# A nanobody on the helical surface of a SnoaL-like protein

The surface we are looking at belongs to a SnoaL-like protein from Thermosporothrix. It is a patch of helices bordered by loops, where hydrophobic side chains lie among polar and acidic ones, and our binder, a nanobody, was modeled across it. Every structure and binding outcome here was computed, and none was measured in a laboratory.

The target: MINVICAEDCGNAPKKQQLKDYTIACANNNFSSAAAFVTDTIVWDIVGQERFEGINRYTQALERLKEENITELHIENIITHGNTGAINGTKKLGNGTTIAFCDVFIFTSTRRNSSIKAISSYRIPLCS

The starting nanobody: QVQLVESGGGLVQAGGSLRLSCVVSGSISSSIVSGWYRQAPGKQRELVAAITSFGRTRYVDSVKGRFTISKDNAKKTVYLQMNSLKPEDTADYFCNLADFSEGYSDVWGQGTQVTVSS

Predicted structure:
């Protein structure tokens, strides 16, 4: 069971809710649900590592690169403007490792029910 | 407590159609993803279709164009319309509801069997 910590106004707009739900789905390795938030042409760029294009490569990458034994997901900020969003926070793993993350999202449109078409992910392991 | 009850499975000839229903009892939030999954004997359970609370859908490639997931919020029901059925669609079909409103939880139905004869 992952402990999710988020500010009380976390997810208080349609796009913020989508980013929150997407991030929680990924942290719980529910990649079927995560994939429902993205387009068939999704581009996922893990900055400084790998870039995946298309739903099939994206889905395969989620499974291969999944983080095991996350015990806590702390969502610090969710910011949205127009067709762009970002979420940052930390993930605590069962082995004591903490990873800071920031994901930047591009949506297909400014409409409240638009899909995610691109994700840029930044990950920083923290010394503790 | 949220419970899911599937219905609509059965025996059908290849090329036929079935409509599965998943009735949700209990309180549900606006932060959900609903899905239909299937499991054939000796295989892992796989996603068939998912629908977000905002109406976005995802289908596995093998069912695109043949299956349609939809929901009726007033009836708290998630549907899977299955057209042009093939013998390889034979499986136990399960409804799933993932809820993200208070952290993460999900719930599964008991399943409904679909058998497609050639």
């Amino acid at each position: 069971m992952i402990n999710v910590i988020c500010a009380e106004d976390c997810g208080n707009a349609p796009k913020k809710q989508q980013l929150k739900d997407y991030t929680i789905a990924c942290a719980n390795n529910n990649f079927s649900s995560a994939a429902a938030f993205v387009t068939d042409t999704i581009v996922w760029d893990i900055v400084g590592q790998e870039r995946f294009e298309g739903i099939n490569r994206y889905t395969q990458a989620l499974e291969r690169l999944k983080e095991e034994n996350i015990t806590e997901l702390h969502i610090e900020n969710i910011i949205t403007h127009g067709n762009t969003g970002a979420i940052n926070g930390t993930k605590k793993l069962g082995n004591g490792t903490t990873i800071a993350f920031c994901d930047v999202f591009i949506f297909t449109s400014t409409r409240r029910n638009s899909s995610i078409k691109a994700i840029s992910s930044y990950r920083i392991p923290l010394c503790s | 407590q949220v419970q899911l009850v599937e219905s609509g499975g059965g025996l059908v000839q290849a090329g036929g159609s079935l409509r599965l229903s998943c009735v949700v009892s209990g309180s549900i939030s606006s932060s959900i993803v609903s899905g239909w999954y299937r499991q054939a004997p000796g295989k892992q359970r796989e996603l068939v279709a998912a629908i977000t609370s905002f109406g976005r859908t995802r289908y596995v490639d093998s069912v695109k164009g043949r299956f349609t997931i939809s929901k009726d919020n007033a009836k708290k029901t998630v549907y899977l319309q299955m057209n042009s059925l093939k013998p390889e669609d034979t499986a136990d079909y399960f409804c799933n509801l993932a809820d993200f409103s208070e952290g993460y939880s999900d719930v599964w139905g008991q399943g409904t069997q679909v058998t497609v004869s050639s």

Numbering runs sequentially along each chain, with no antibody scheme. Each mutant was made from, and compared with, the running best, initially the starting nanobody.

## CDR1, CDR2 and CDR3 on the helices

We begin with V33R, F54T and R58V: a large predicted impairment. In CDR1, Val33 had rested on target Ser33 and Phe37. In CDR2, Phe54 had covered target Pro14, Gln17, Gln18 and Asn113. Binder Arg58 had hydrogen-bonded to the target backbone at Ala35 and Val38, lain against Ala36 and Ile55, and formed a salt bridge with Asp40. The mutant could not be placed reliably, so its contacts were unknown, and no single mutation could be blamed.

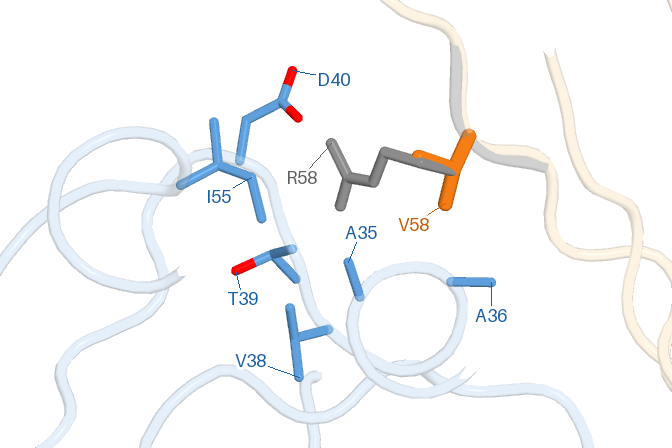
R58V laid onto the earlier pose, with the old side chain gray, the new one orange, and target residues including Ala35, Val38 and Asp40 blue. Throughout, dashed lines are the polar contacts of just the one model drawn; a bond that most other predictions lack is treated as absent in the text.

What happened with S30G was that predicted binding went down. Ser30, in CDR1, had made a backbone hydrogen bond to target Gln17, whereas glycine held no lasting contact. Glycine has the same backbone atoms, so its extra flexibility may have loosened the loop in this setting.

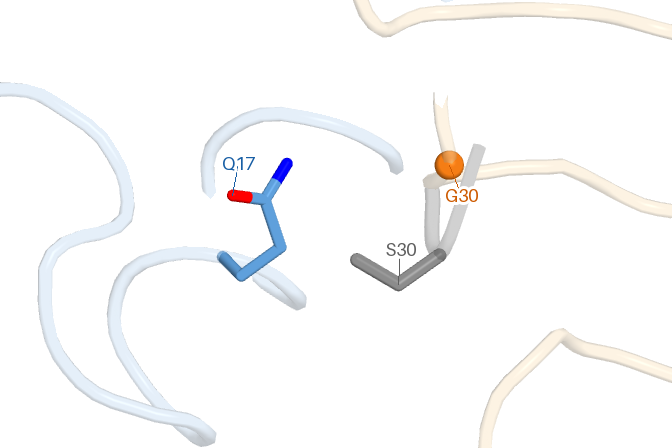
S30G beside target Gln17.

Looking at S31H, F54S and Y104S, the computed verdict was strongly unfavorable. In CDR1, His31 exchanged serine's hydrogen bond to target Gln17 for one to Asp21, and lay against both. Binder Ser54 only grazed target Asn113. In CDR3, Tyr104 had covered target Ile24, Asn28 and Asn30, hydrogen-bonding to the last, while serine reached only Asn28. The lost aromatic surface plausibly outweighed any gains.

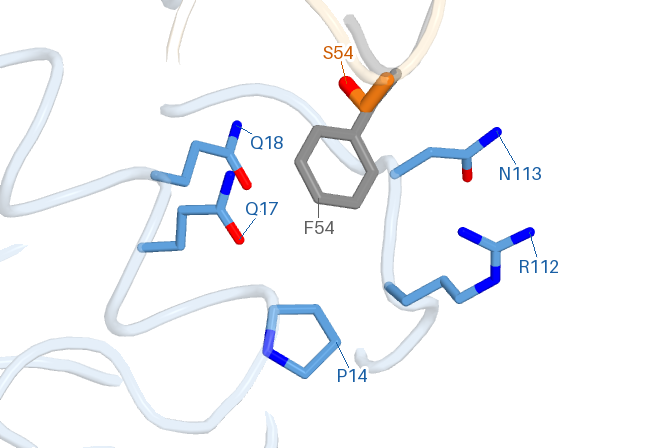
F54S with target Pro14, Gln17, Gln18 and Asn113.

In the model, S31G, A98G and F100L appeared to leave the nanobody far worse at binding. Glycine removed the binder's Ser31 hydroxyl, a partner of target Gln17. In CDR3, Ala98 had merely brushed target Asn30 and Ser33, but Phe100 had lain across Asp21, Ile24 and Ala25. Leucine may fit there less well than a flat ring, though no dependable pose emerged to show it.

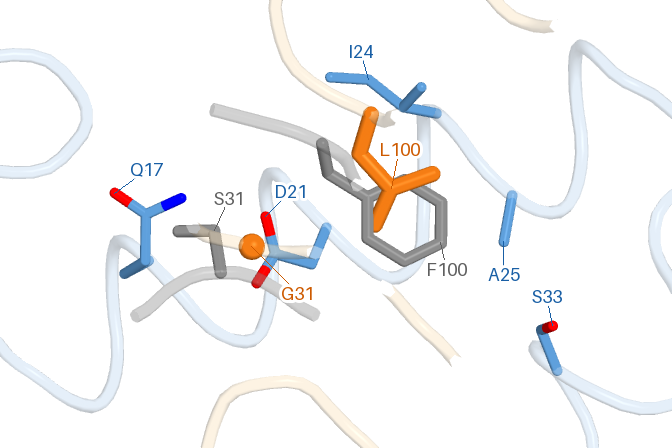
F100L and S31G near target Gln17, Asp21, Ile24 and Ala25.

## Around target Asp40 and Asp21

One change was made to the binder, R58N, and the predicted outcome was a steep decline. Asparagine kept the hydrogen bonds to the target backbone at Ala35 and Val38, and the contact with Ile55, but lost Ala36 and the Asp40 salt bridge. The nanobody shifted, giving up contacts with target Pro14, Gln17 and Phe37. We can infer that backbone bonding was not enough, and that length and positive charge mattered.

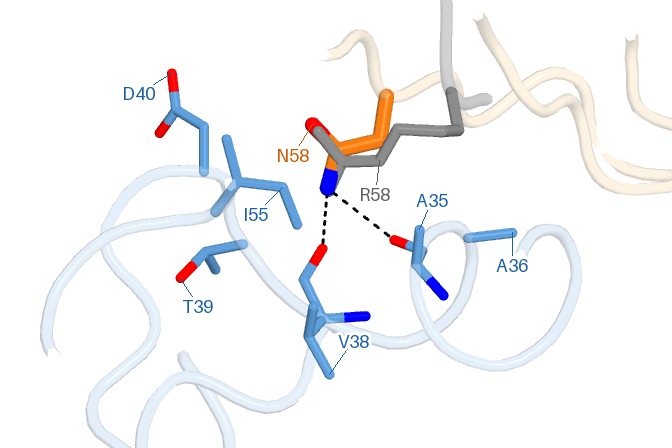
R58N with target Ala35, Val38, Asp40 and Ile55.

When R58V, F100V and S101E were modeled, the complex was greatly destabilized. Binder Val58 retained only target Ile55, and binder Val100 scarcely reached the surface. In CDR3, Ser101 had skimmed target Lys20, while glutamate found no regular partner. The pose moved, and framework Tyr37 gained hydrogen bonds to the target backbone, apparently too little to replace what the longer side chains had supplied.

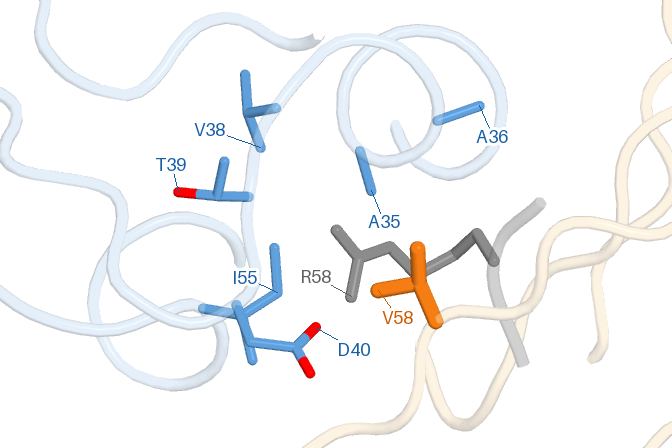
R58V with target Ala36, Asp40 and Ile55.

S31T, F100L and Y104N on this target: a probable impairment, and a large one, by prediction. Threonine preserved a hydroxyl where the binder had met target Gln17, but the CDR3 rings that had shared target Ile24 were both gone. Their loss is a reasonable suspect, although the mutant's placement was too uncertain to interpret.

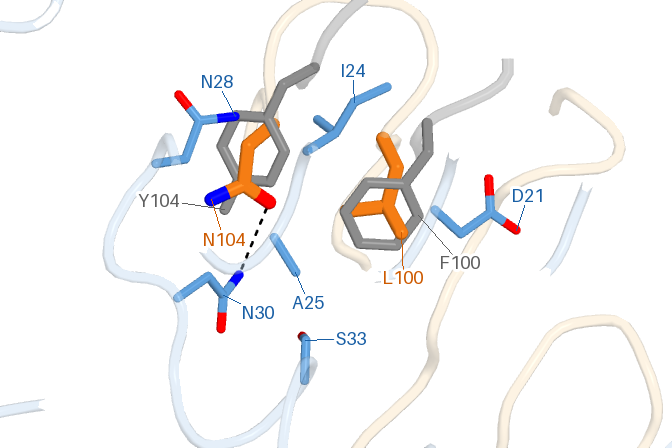
F100L and Y104N near target Asp21, Ile24, Asn28 and Asn30.

With S53L, R56Q and R58K, all in CDR2, predicted binding stayed about where it was. Binder Leu53, like serine, hardly met target Gln17. Binder Gln56 traded arginine's hydrogen bond to target Ser115 for bonds to Gln18 and the Ser114 backbone. Binder Lys58 kept the salt bridge to target Asp40 and the bond to the Val38 backbone, consistent with a need for a long, positive side chain. These mutations were not carried forward.

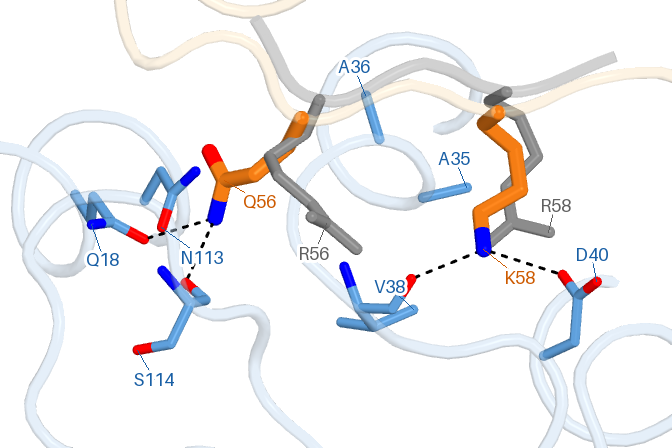
R58K and R56Q with target Gln18, Val38, Asp40 and Ser114.

For S31G, R56Y and R58K, the modeled verdict was heavily unfavorable, and no trustworthy pose was found. Lysine at binder position 58 had just been tolerated in other company. Suspicion therefore fell on the glycine, which removed a hydrogen-bonding partner of target Gln17, or on the bulky tyrosine near target Ser115.

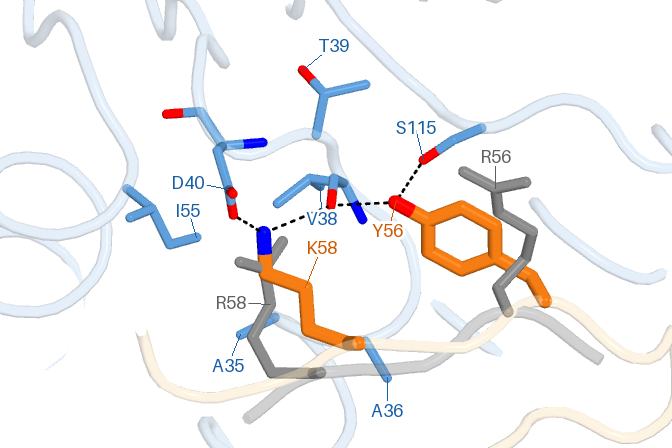
R58K and R56Y near target Val38, Asp40 and Ser115.

In the model, F100R alone left the nanobody much worse at binding. Arginine formed a salt bridge with target Asp21 and leaned on Gln17, but abandoned Ile24 and Ala25. The pose shifted, and although some contacts appeared, framework Leu47 left target Ser32 and CDR2 Thr52 left target Phe37. This site seemed to favor hydrophobic coverage over a charge pair, which must pay for shedding water.

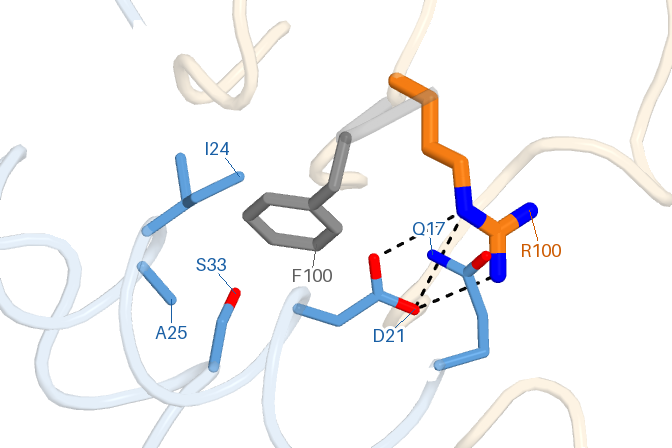
F100R with target Gln17, Asp21, Ile24 and Ala25.

The binder next received S30F, S31D and R58P, and the computed outcome was a sharp decline. Both CDR1 serines had bonded to target Gln17. Aspartate may have been repelled by nearby target Asp21, and proline could not replace arginine's salt bridge to target Asp40. Without a credible pose, the cause stayed open. The starting nanobody was still the running best.

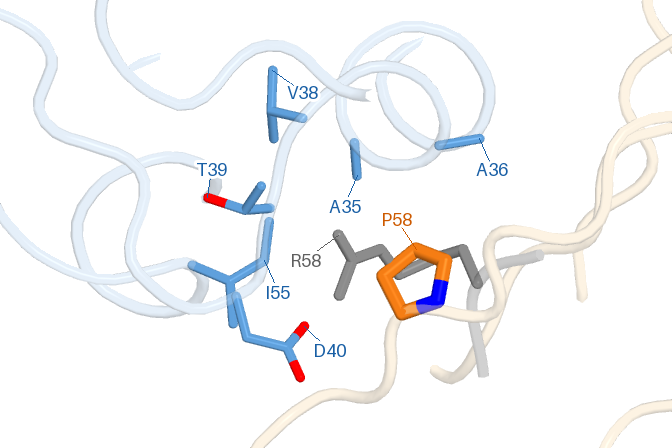
R58P near target Ala35, Val38 and Asp40.

## The rim of the interface

When I32V, G103K and D106N were modeled, the complex was stabilized, and this mutant became the running best. CDR1 position 32 had no persistent target contact before or after. In CDR3, Lys103 lost glycine's faint touch on target Val4 and Ile24, while Asn106 just reached target Asn30.

Elsewhere, binder Ser31 gained a hydrogen bond to target Asp21, binder Arg56 and Phe100 settled against target Ser115 and Ser33 respectively, and binder Tyr104 stopped resting on target Asn30. The loops may have readjusted, but the mutated residues' own contacts did not explain the gain.

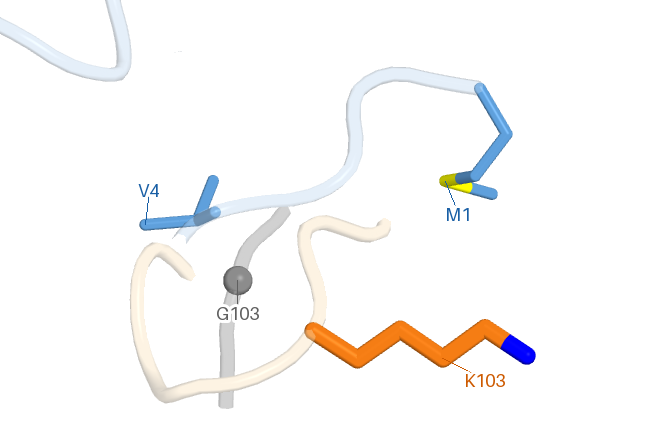
G103K with target Met1 and Val4.

R56S on that background: a probable improvement in predicted binding. Arginine had lain against target Ser115 and hydrogen-bonded to it, whereas serine bonded to the backbone of target Ala36. Binder Ser30 also gained a bond to target Gln17, while binder Tyr104 came off target Ile24. A smaller, neutral polar residue may have fitted this edge more easily. The mutant became the running best.

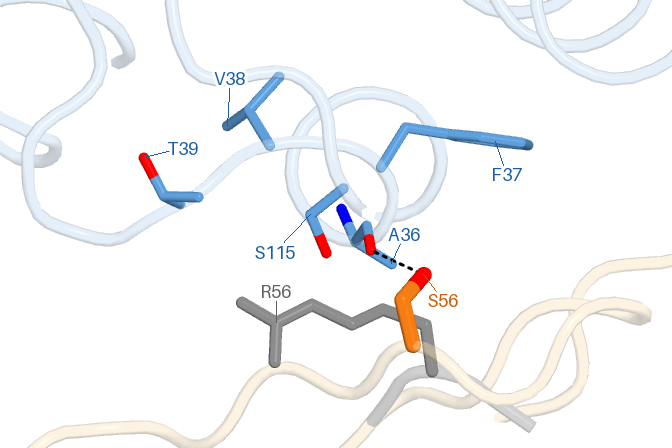
R56S with target Ala36, Phe37 and Ser115.

What happened when S30G was tried on this design was that predicted binding stayed put. Glycine again lost the hydrogen bonding to target Gln17, so the contacts did not explain why the earlier penalty had vanished. The cost apparently depended on the surrounding sequence. The running best kept its serine.

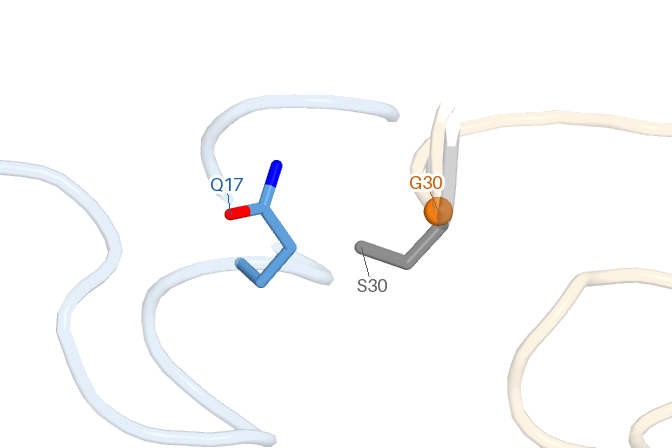
S30G next to target Gln17.

## CDR2 and the target's loops

Looking at S30G, S56Q and S101G together, the predicted verdict was favorable, and all three entered the running best. Binder Gly30 let go of target Gln17, and binder position 101 had no stable contact either way. Binder Gln56 left the backbone of target Ala36 to hydrogen-bond with Gln18 and the Ser114 backbone, lying against Asn113.

Binder Phe54 also reached target Phe37, binder Tyr104 regained target Ile24, and binder Phe100 lost target Ser33. Glutamine's amide, linking a helix to a loop, is an attractive explanation, but no mutant isolated it.

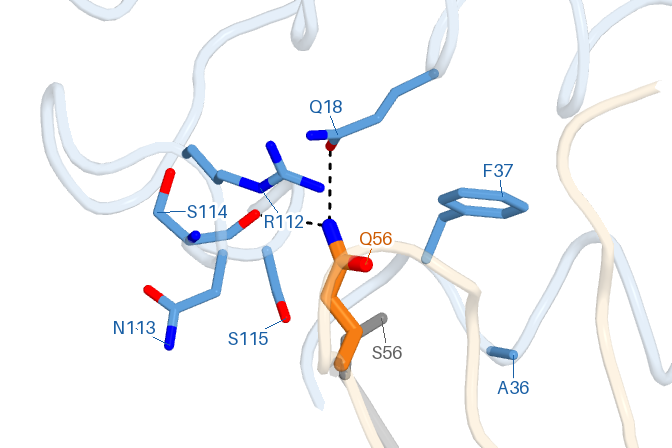
S56Q with target Gln18, Ala36, Asn113 and Ser114.

When R58K was modeled alone, the nanobody appeared no better or worse at binding. Arginine had by now bonded to the target backbone at Ala35, Val38 and Thr39. Lysine kept only the Val38 bond, the contact with Ala36 and the Asp40 salt bridge. Set beside asparagine's result, this suggested that reaching the acid mattered more than extra backbone bonds. Arginine stayed.

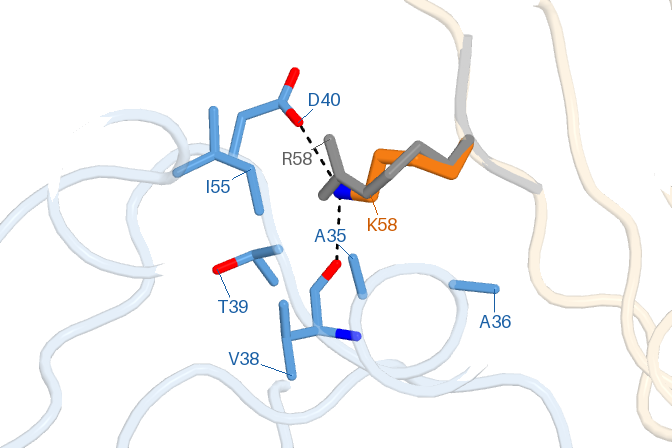
R58K with target Ala36, Val38, Thr39 and Asp40.

## The interface as a whole

The best design overall carried S30G, I32V, R56Q, S101G, G103K and D106N relative to the start. It was predicted to bind far better, with a confidently modeled interface.

Its sequence: QVQLVESGGGLVQAGGSLRLSCVVSGSISGSVVSGWYRQAPGKQRELVAAITSFGQTRYVDSVKGRFTISKDNAKKTVYLQMNSLKPEDTADYFCNLADFGEKYSNVWGQGTQVTVSS

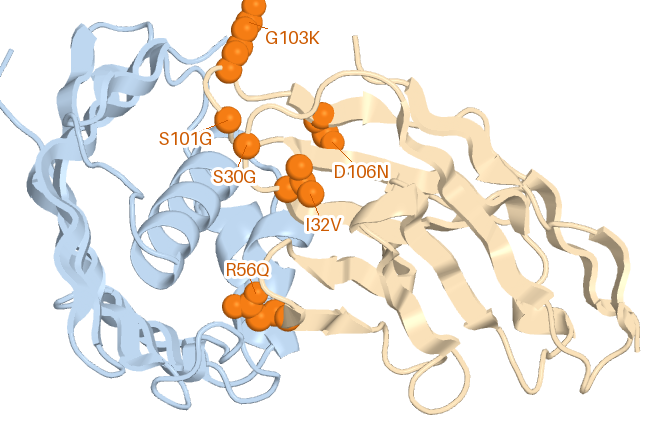
The final complex, with the target pale blue, the binder pale orange, and side chains that differ from the start as orange spheres.

So what does this target want? The predictions favored a long, positive side chain at binder position 58, arginine or lysine, to reach target Asp40, and phenylalanine at binder position 100 over target Asp21, Ile24 and Ala25. They also supported keeping the binder's aromatic Phe54 and Tyr104, compact hydrophobic Val33 and hydrogen-bonding Ser31, although those were only ever changed alongside other residues.

The predicted gains came around that core, with neutral polar serine or glutamine at binder position 56, and with groups of loop mutations whose individual effects remained unresolved. What the predictions argued against was a short, uncharged residue at binder position 58, shrinking the aromatic side chains, or trading the ring at binder position 100 for a salt bridge.